# Side-chain requirements of a minibinder against a Desulfocapsaceae c-type cytochrome

The target is a c-type cytochrome from Desulfocapsaceae.

Target sequence: MLLSLKKYAQHILTGACVAVAISGIAMAHEWMAPKDAAAVKNPVNLTKESSANGKAVFLDNCSACHGENAEGLNAQEAGQRSNTPNLKKRLATHSDGDFFWKIKKGRGDMPAFEDNLEEQEIWDVINYLKSEN

Starting binder sequence: MSAREEAERIIEEFLGSPLKRPSFRRHAPRLLRRAAATPDPEERARFLAAHRRLYRLYLREKRS

Predicted starting complex, target first:
């Protein structure tokens, strides 16, 4: 009777500690735009013309690392230190403003495009990615 | 021309230009387009590595 209660208490305490540690690690690794930047609304209407221009810009500038269908590539295929994300999947959890800021400013192996692409072209890429969902 | 030779020539064209921002806008996309058009993983990786090098060279110029 007494030995059973001690076993039960030890299992409960151990389980709780592991769950908390895992949650903290996951939150620390996510690349997040500043709140102000993420809140910026896409000023370019989602039209066939915008999406067609965005497709051309994406294929020329993004597909080598993110795949022709924006599906992401493993690190070796992308020529990067880590896997590139599936951008279509990211659209479900990230705003247009978040995408715009990240493409414009870059981080680590993702280069900044602010000096290479006009803001219209970056919004057109985002519209292309939205039209493929 | 090999991927290595082509990539080095594009970097040399960038470095030889007196106006770095226009040169970057012209030459950086060439490397990314070549990577996208290259099915062999090793040759593709050479174009992507060249793009990273050109980008880092441009960032140095931008700071100065």
């Amino acid at each position: 009777m007494l030995l059973s209660l001690k076993k039960y208490a030890q299992h409960i305490l151990t389980g709780a500690c592991v769950a908390v540690a895992i949650s903290g690690i996951a939150m620390a690794h996510e690349w997040m735009a500043p709140k102000d930047a993420a809140a910026v609304k896409n000023p370019v209407n989602l039209t066939k013309e915008s999406s067609a221009n965005g497709k051309a810009v994406f294929l020329d500038n993004c597909s080598a690392c993110h795949g022709e269908n924006a599906e992401g590539l493993n690190a070796q295929e992308a020529g990067q230190r880590s896997n590139t994300p599936n951008l279509k999947k990211r659209l479900a959890t990230h705003s247009d403003g978040d995408f715009f800021w990240k493409i414009k400013k870059g981080r680590g192996d993702m280069p900044a495009f602010e000096d290479n692409l006009e803001e219209q072209e970056i919004w057109d890429v985002i519209n292309y990615l939205k039209s493929e969902n | 021309m090999s991927a290595r030779e082509e990539a080095e020539r594009i970097i040399e064209e960038f470095l030889g230009s007196p106006l770095k921002r226009p040169s970057f806008r012209r030459h950086a996309p060439r490397l990314l387009r070549r990577a996208a058009a290259t099915p062999d993983p090793e040759e593709r990786a050479r174009f992507l590595a060249a793009h990273r090098r050109l980008y880092r060279l441009y960032l140095r110029e931008k700071r100065s």

Binding was never measured, and every structure and outcome described here is a computed prediction.

## Contacts along the second and third helices

The first variant combines F24Y, A28L, A36H and R52N. Binder Phe24 rests on target Asn116, which Ala28 only grazes; Ala36 lies at the edge of target Leu59, Ser63 and Ala64; and Arg52 hydrogen-bonds to the backbone of target Gly79. Next to the running best, here the starting design, the variant is predicted to bind far worse. No reliable pose emerges. Enlarging two alanines may crowd the interface, but the four effects cannot be separated.

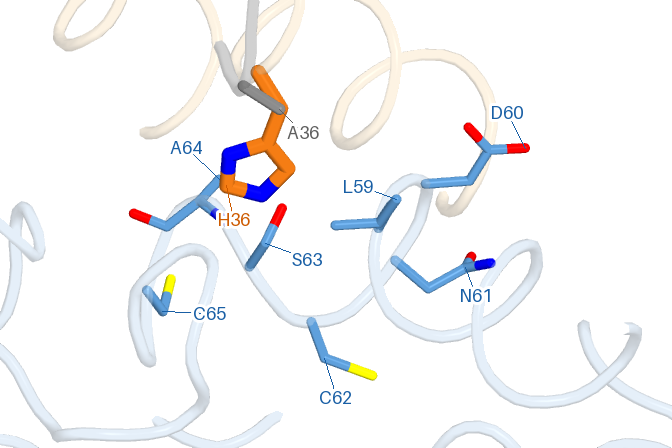
A36H on the earlier pose beside target Leu59, Ser63 and Ala64, with the old side chain gray, the new one orange and target residues blue. The close-ups each come from a single predicted structure, whose polar contacts are dashed; the discussion ignores those that don't recur across predictions.

The next variant carries P29M, R33A, A36F and R44N. Binder Pro29 lies against target Asn116 and Arg33 against target Asp60, Ala36 makes only its marginal contacts, and Arg44 both packs on target Ala64 and hydrogen-bonds to its backbone. With these substitutions, the modelled complex appears far less stable than the running best. Its geometry is uncertain. Removing two arginines from an acidic surface is one plausible cause, and bulk at position 36 another.

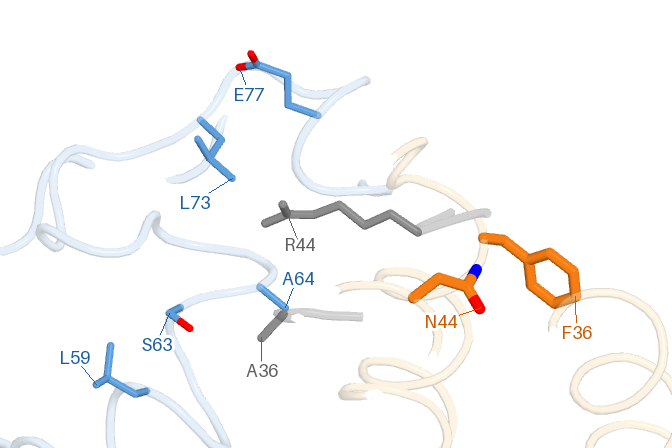
A36F and R44N on the earlier pose, near target Leu59, Ala64 and Glu77.

F24S, R44F, H51F and Y55W again alter the binder's contacts with target Asn116 and Ala64, and add two positions facing target Pro111: His51, and Tyr55, which also hydrogen-bonds to the backbone of target Ala112. When all four are made, predicted binding falls steeply. The binder finds no dependable placement. More aromatic surface apparently cannot replace the original packing and polar contacts, though no single substitution can be blamed.

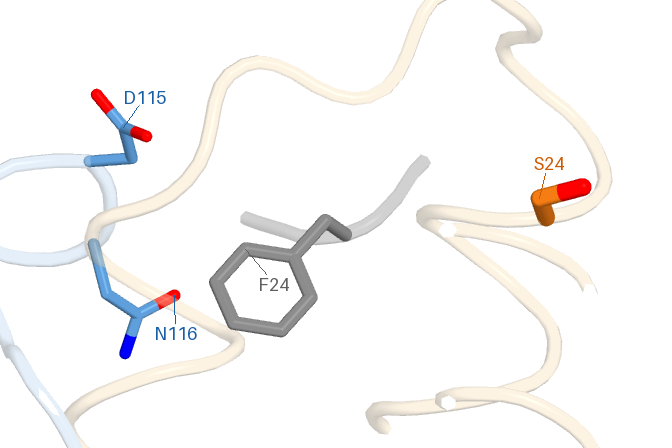
F24S on the earlier pose, beside target Asp115 and Asn116.

## Positions facing Ala64, Asp115 and Ala78

R44E, made alone, reverses the charge of the binder arginine that contacts target Ala64. The predicted change in binding is a large decrease, and no pose is well supported. Glutamate cannot donate a hydrogen bond to a backbone carbonyl, and it would probably be repelled by nearby target Glu77.

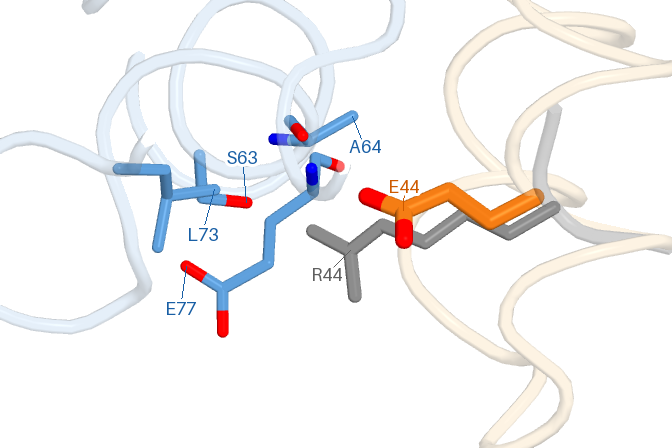
R44E on the earlier pose, near target Ser63, Ala64 and Glu77.

R21N replaces the binder arginine that forms a salt bridge with target Asp115. Applied to this binder, it is predicted to be severely detrimental. The complex has no settled arrangement. Asparagine is polar but short and neutral, which suggests that this position needs reach, positive charge or both.

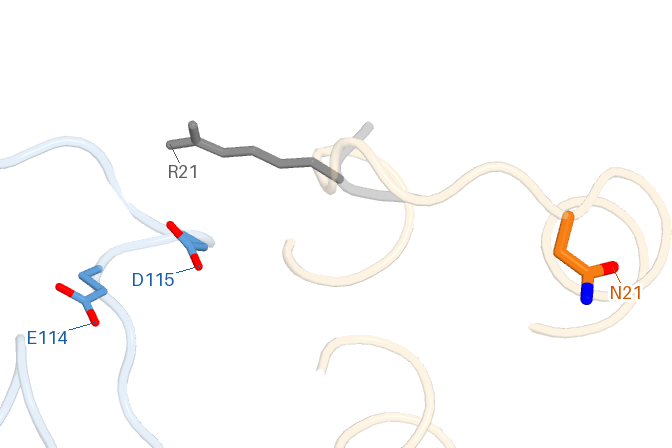
R21N on the earlier pose, beside target Glu114 and Asp115.

L48V shortens the leucine in the binder's third helix that packs against target Ala78. Versus the running best, the variant is predicted to bind better, and it takes over that role. Val48 packs on target Cys65 and Gly79. Elsewhere, binder Arg21 adds packing and a backbone hydrogen bond at target Asp115, and binder Arg56 gains a salt bridge with target Asp109. A smaller hydrophobic side chain may let the helix settle more closely along the target.

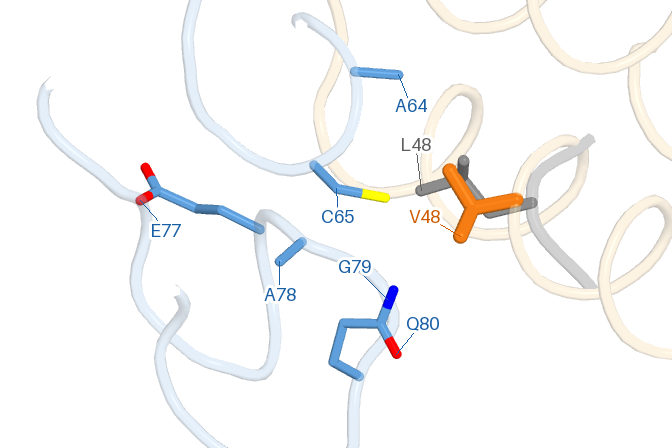
L48V among target Cys65, Ala78 and Gly79.

## Packing against the target's loops

A45E, V48Q, Y55R and K62R all lie on the binder's third helix. Ala45 skims target Gln76 and Gly79, Val48 sits on target Cys65 and Gly79, Tyr55 contacts target Pro111 and Ala112, and Lys62 pairs with target Glu114 and Asp115. Next to the running best, this variant is expected to bind much more weakly. It adopts a different pose, in which Gln48 hydrogen-bonds to target Asn116 and the Ala112 backbone, Arg55 meets target Leu117 and Glu121, Arg62 pairs with target Asp60, and Glu45 has no lasting partner. New polar contacts seemingly do not make up for the original fit.

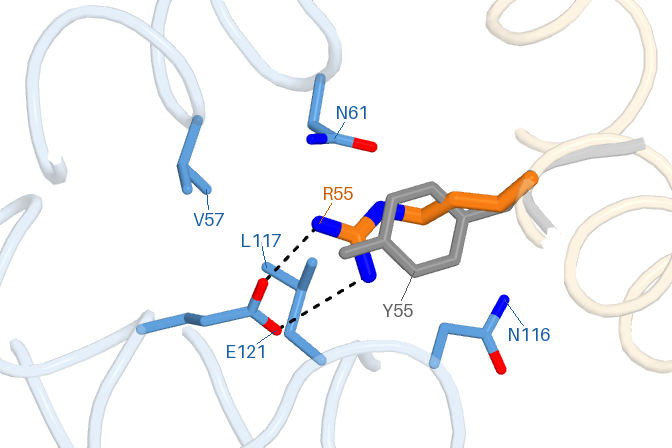
Y55R with the old binder laid onto the new pose, near target Leu117 and Glu121.

H51M exchanges the binder histidine lying against target Pro111 for methionine. Carrying it, the complex is predicted to be much less stable, and the binder cannot be placed with confidence. Proline often packs well on flat rings, so a flexible chain may be a poor replacement. Shape may not be the only requirement, since phenylalanine here belonged to an earlier unfavorable combination.

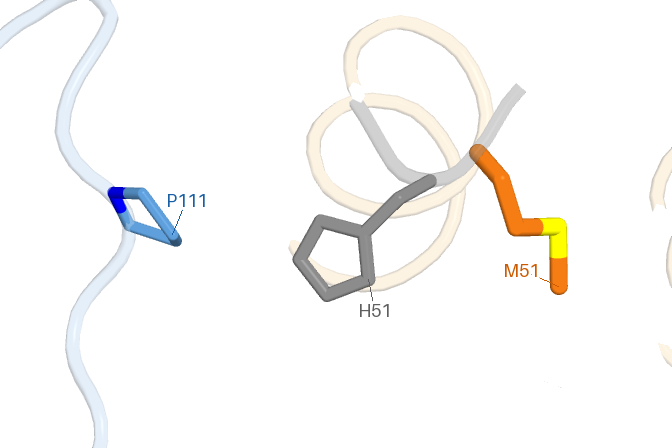
H51M on the earlier pose, beside target Pro111.

A28V adds two methyl groups to a binder residue that only brushes target Asn116. With this substitution, computed binding drops sharply. Val28 remains just as peripheral. Binder Leu32 loses its packing on target Phe113 and Arg56 its salt bridge with target Asp109, while binder Arg25, Arg33 and Arg52 gain contacts with target Asp115, Asp60 and Gln80, respectively. The branched side chain may shift the helix, although these mixed changes do not fully explain so large a loss.

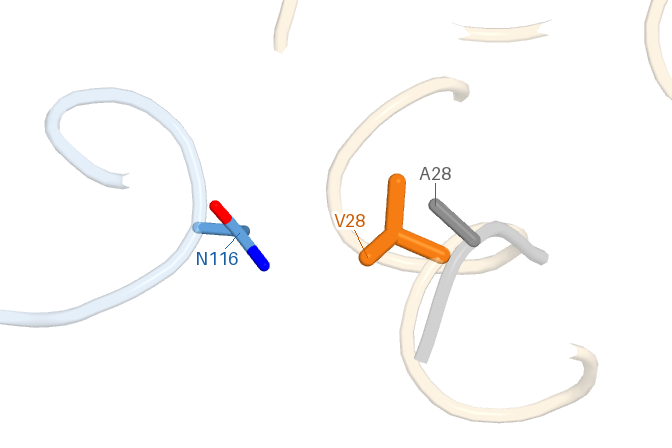
A28V beside target Asn116.

## The second helix at Asp60 and Asn116

R33P places proline where binder Arg33 packs against target Asp60. The predicted effect is a large decrease in binding, with no trustworthy pose. Proline removes the positive charge and, lacking a backbone amide hydrogen, probably also disturbs the helix.

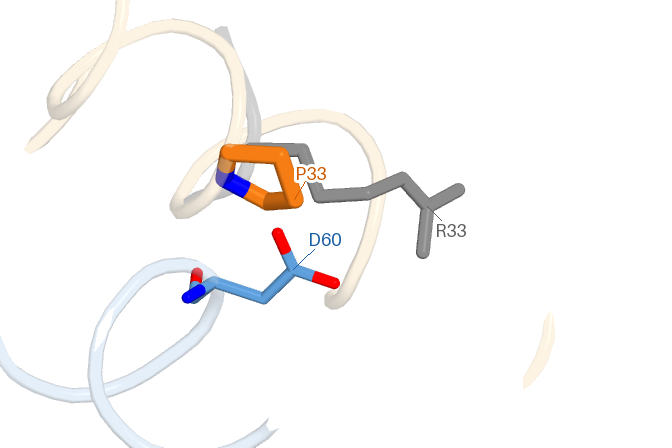
R33P on the earlier pose, beside target Asp60.

R33E puts glutamate at the same binder position, opposite target Asp60. Applied to this binder, it is predicted to be strongly detrimental. Again the pose is unresolved. Because glutamate is comfortable in helices, the likelier explanation here is electrostatic: a carboxylate now faces another carboxylate.

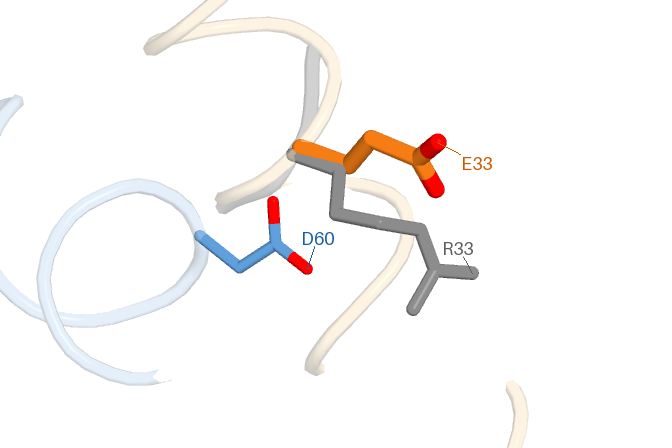
R33E on the earlier pose, beside target Asp60.

F24T and R25N shorten two neighboring binder residues. Phe24 now covers target Asp115 and Asn116, while Arg25 hydrogen-bonds to the Asp115 backbone, lies against Asn116 and forms a salt bridge with target Glu118. Versus the running best, the pair is predicted to bind far worse. No convincing binding mode remains, perhaps because the ring and the positive charge are lost together.

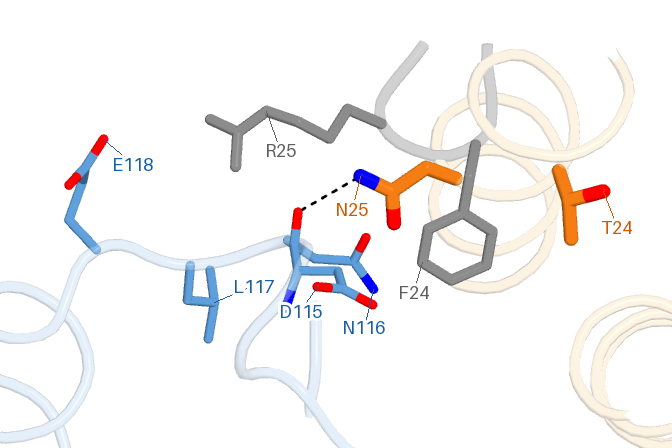
F24T and R25N near target Asp115, Asn116 and Glu118.

Another variant changes the same pair through F24Y and R25K, together with S2T and P41V. Binder Ser2 has no stable contact with the target, and Pro41 just reaches target Glu77. Next to the running best, this variant is predicted to bind better, and all four substitutions are carried forward. Val41 packs on target Gln76 and Tyr24 on target Asn116, while Thr2 stays out of contact. Lys25 touches the target only lightly, and binder Arg21 loses its packing and backbone hydrogen bond at target Asp115. The new contact at position 41 may help, but the contacts do not clearly account for the gain. The result does show that F24Y, present in the first variant, can be accommodated.

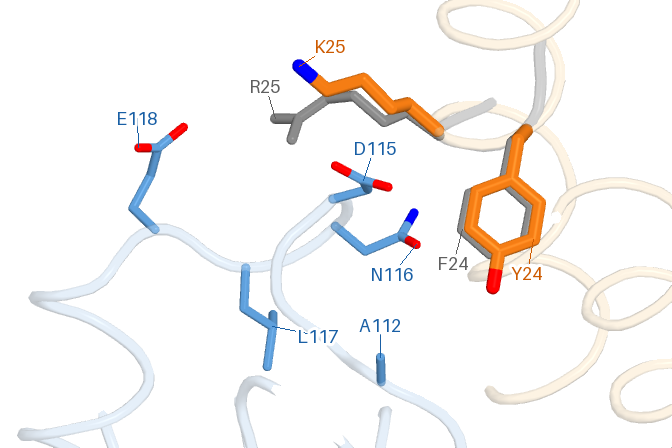
F24Y and R25K near target Asp115, Asn116 and Glu118.

## The loop from Pro111 to Glu118 and the flanking helices

Y58R replaces a binder tyrosine that both packs on target Asp115 and hydrogen-bonds to it. Carrying this substitution, the modelled complex appears less stable than the running best. Arg58 forms a salt bridge with target Asp115, but binder Arg21 loses its own. The two arginines probably compete for one carboxylate, whereas neutral tyrosine can share it.

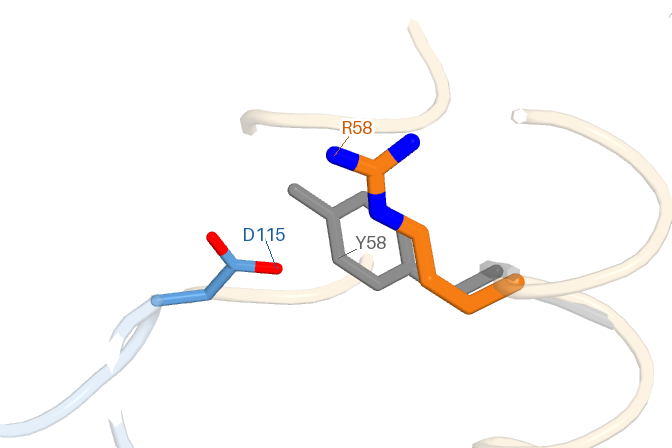
Y58R beside target Asp115.

A28I, L32Q, V41Q and K62N are made together. Binder Ala28 borders target Asn116, Leu32 packs on target Asn61 and Phe113, Val41 rests on target Gln76, and Lys62 pairs with target Glu114 and Asp115. With all four in place, predicted binding declines greatly and no pose is reliable. The variant gives up hydrophobic packing and a charge, and it also enlarges position 28, where valine alone was unfavorable. Any of these could contribute.

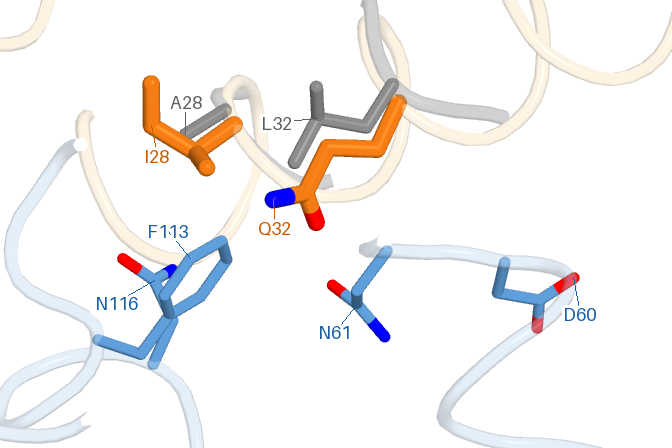
L32Q and A28I on the earlier pose, near target Asn61, Phe113 and Asn116.

P29R and Y55E introduce one charge on each contacting helix. Binder Pro29 by now scarcely meets target Asn116, while Tyr55 packs on target Pro111 and Ala112 and hydrogen-bonds to the latter's backbone. The predicted change in binding is an increase, making this variant the running best. Arg29 hydrogen-bonds to the side chain and backbone of target Asn116 and forms a salt bridge with target Glu121. Glu55 retains the Pro111 packing and a hydrogen bond to the Ala112 backbone. Binder Lys25 now engages target Asn116 and Glu118, Tyr24 shifts onto target Asp115, and Arg52 loses its bond to target Gly79. Binder Arg56 also no longer lies close to the like charge of target Arg81. The Arg29 network is an attractive explanation, but neither substitution is tested alone.

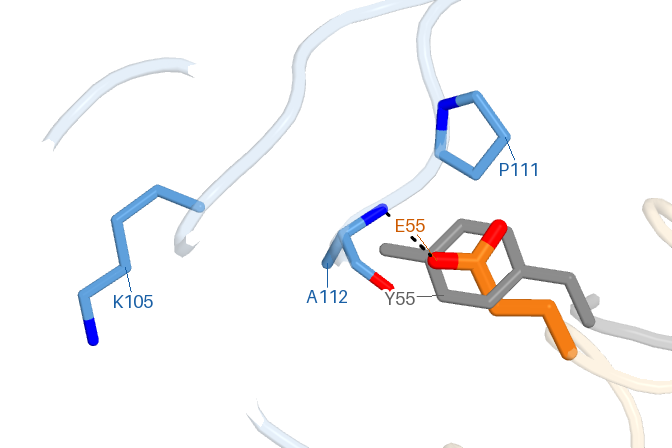
Y55E near target Lys105, Pro111 and Ala112.

R44Q and V48G alter adjacent turns of the binder's third helix. Arg44 packs on target Ala64 and now hydrogen-bonds to the backbone of target Glu77, and Val48 rests on target Cys65. Applied to this binder, the pair is predicted to be highly detrimental, leaving the pose undetermined. Glutamine gives up charge and reach, while glycine removes the packing and may loosen the helix.

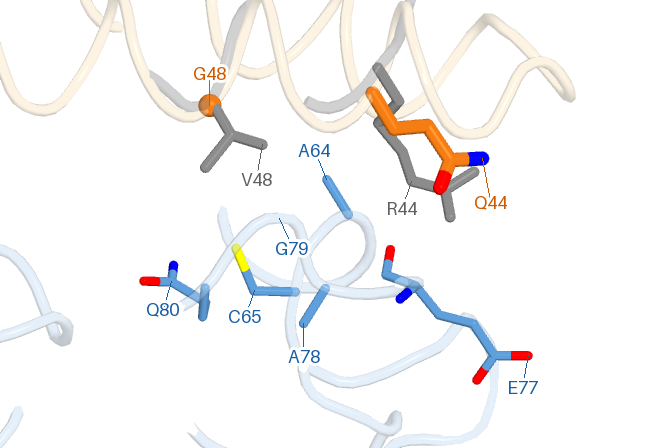
R44Q and V48G on the earlier pose, near target Ala64, Cys65 and Glu77.

R33K and V41N change binder Arg33, which packs on target Asp60 and now forms a salt bridge with it, and binder Val41, which contacts target Gln76. Versus the running best, the variant is predicted to bind about equally well, and it is not carried forward. Lys33 still packs on target Asp60, with a backbone-to-backbone hydrogen bond in place of the salt bridge, and Asn41 packs on target Glu77. Position 33 thus seems to accept either basic residue, and position 41 may not need to be hydrophobic.

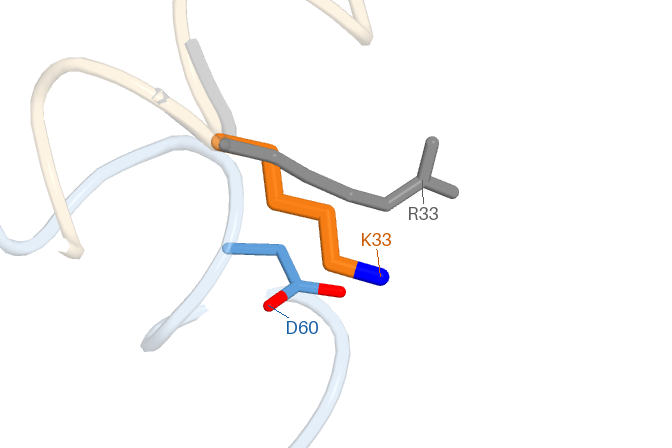
R33K beside target Asp60.

E55K reverses the charge of the binder glutamate that contacts target Pro111 and the Ala112 backbone. Next to the running best, it is predicted to bind far worse, without a credible pose. Tyrosine and glutamate can both accept a hydrogen bond from a backbone amide and lysine cannot, which may be the relevant difference. The earlier variants containing arginine or tryptophan here are consistent with this reading, though each carried other substitutions.

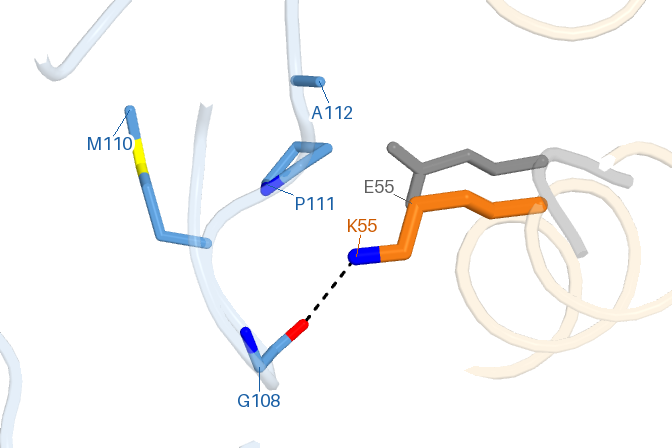
E55K on the earlier pose, near target Pro111 and Ala112.

## What the predictions favor

The best design overall carries S2T, F24Y, R25K, P29R, P41V, L48V and Y55E. It is predicted to bind far better than the starting design, with a confidently modelled interface.

Final binder sequence: MTAREEAERIIEEFLGSPLKRPSYKRHARRLLRRAAATPDVEERARFVAAHRRLERLYLREKRS

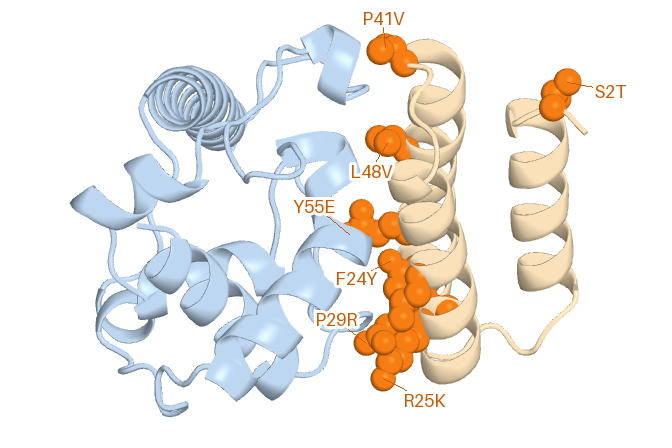
The whole final complex, with the target pale blue, the binder pale orange and side chains that differ from the start as orange spheres.

The predictions favor long, basic side chains opposite the target's acidic residues: binder Arg21 and Lys62 at Asp115, Lys25 at Glu118, Arg29 at Glu121 and Asn116, and arginine or lysine at position 33 facing Asp60. Binder Arg44 lies across target Ala64 and bonds to the Glu77 backbone. Of these, positions 21, 33 and 44 have direct support from single substitutions.

Between the charges, the preferred binder has an aromatic residue at position 24, Leu32 on target Asn61 and Phe113, compact Val48 on target Cys65, and His51 on target Pro111. Position 55 appears to need a hydrogen-bond acceptor for the target's Ala112 backbone, and position 58 does better with tyrosine than with another arginine at target Asp115.

The changes to avoid in the binder are acidic residues at positions 33 and 44, proline at 33, a short neutral residue at 21, methionine at 51 and lysine at 55. Positions 28 and 36 are best left as alanine, although enlargement of the latter is tested only in combinations.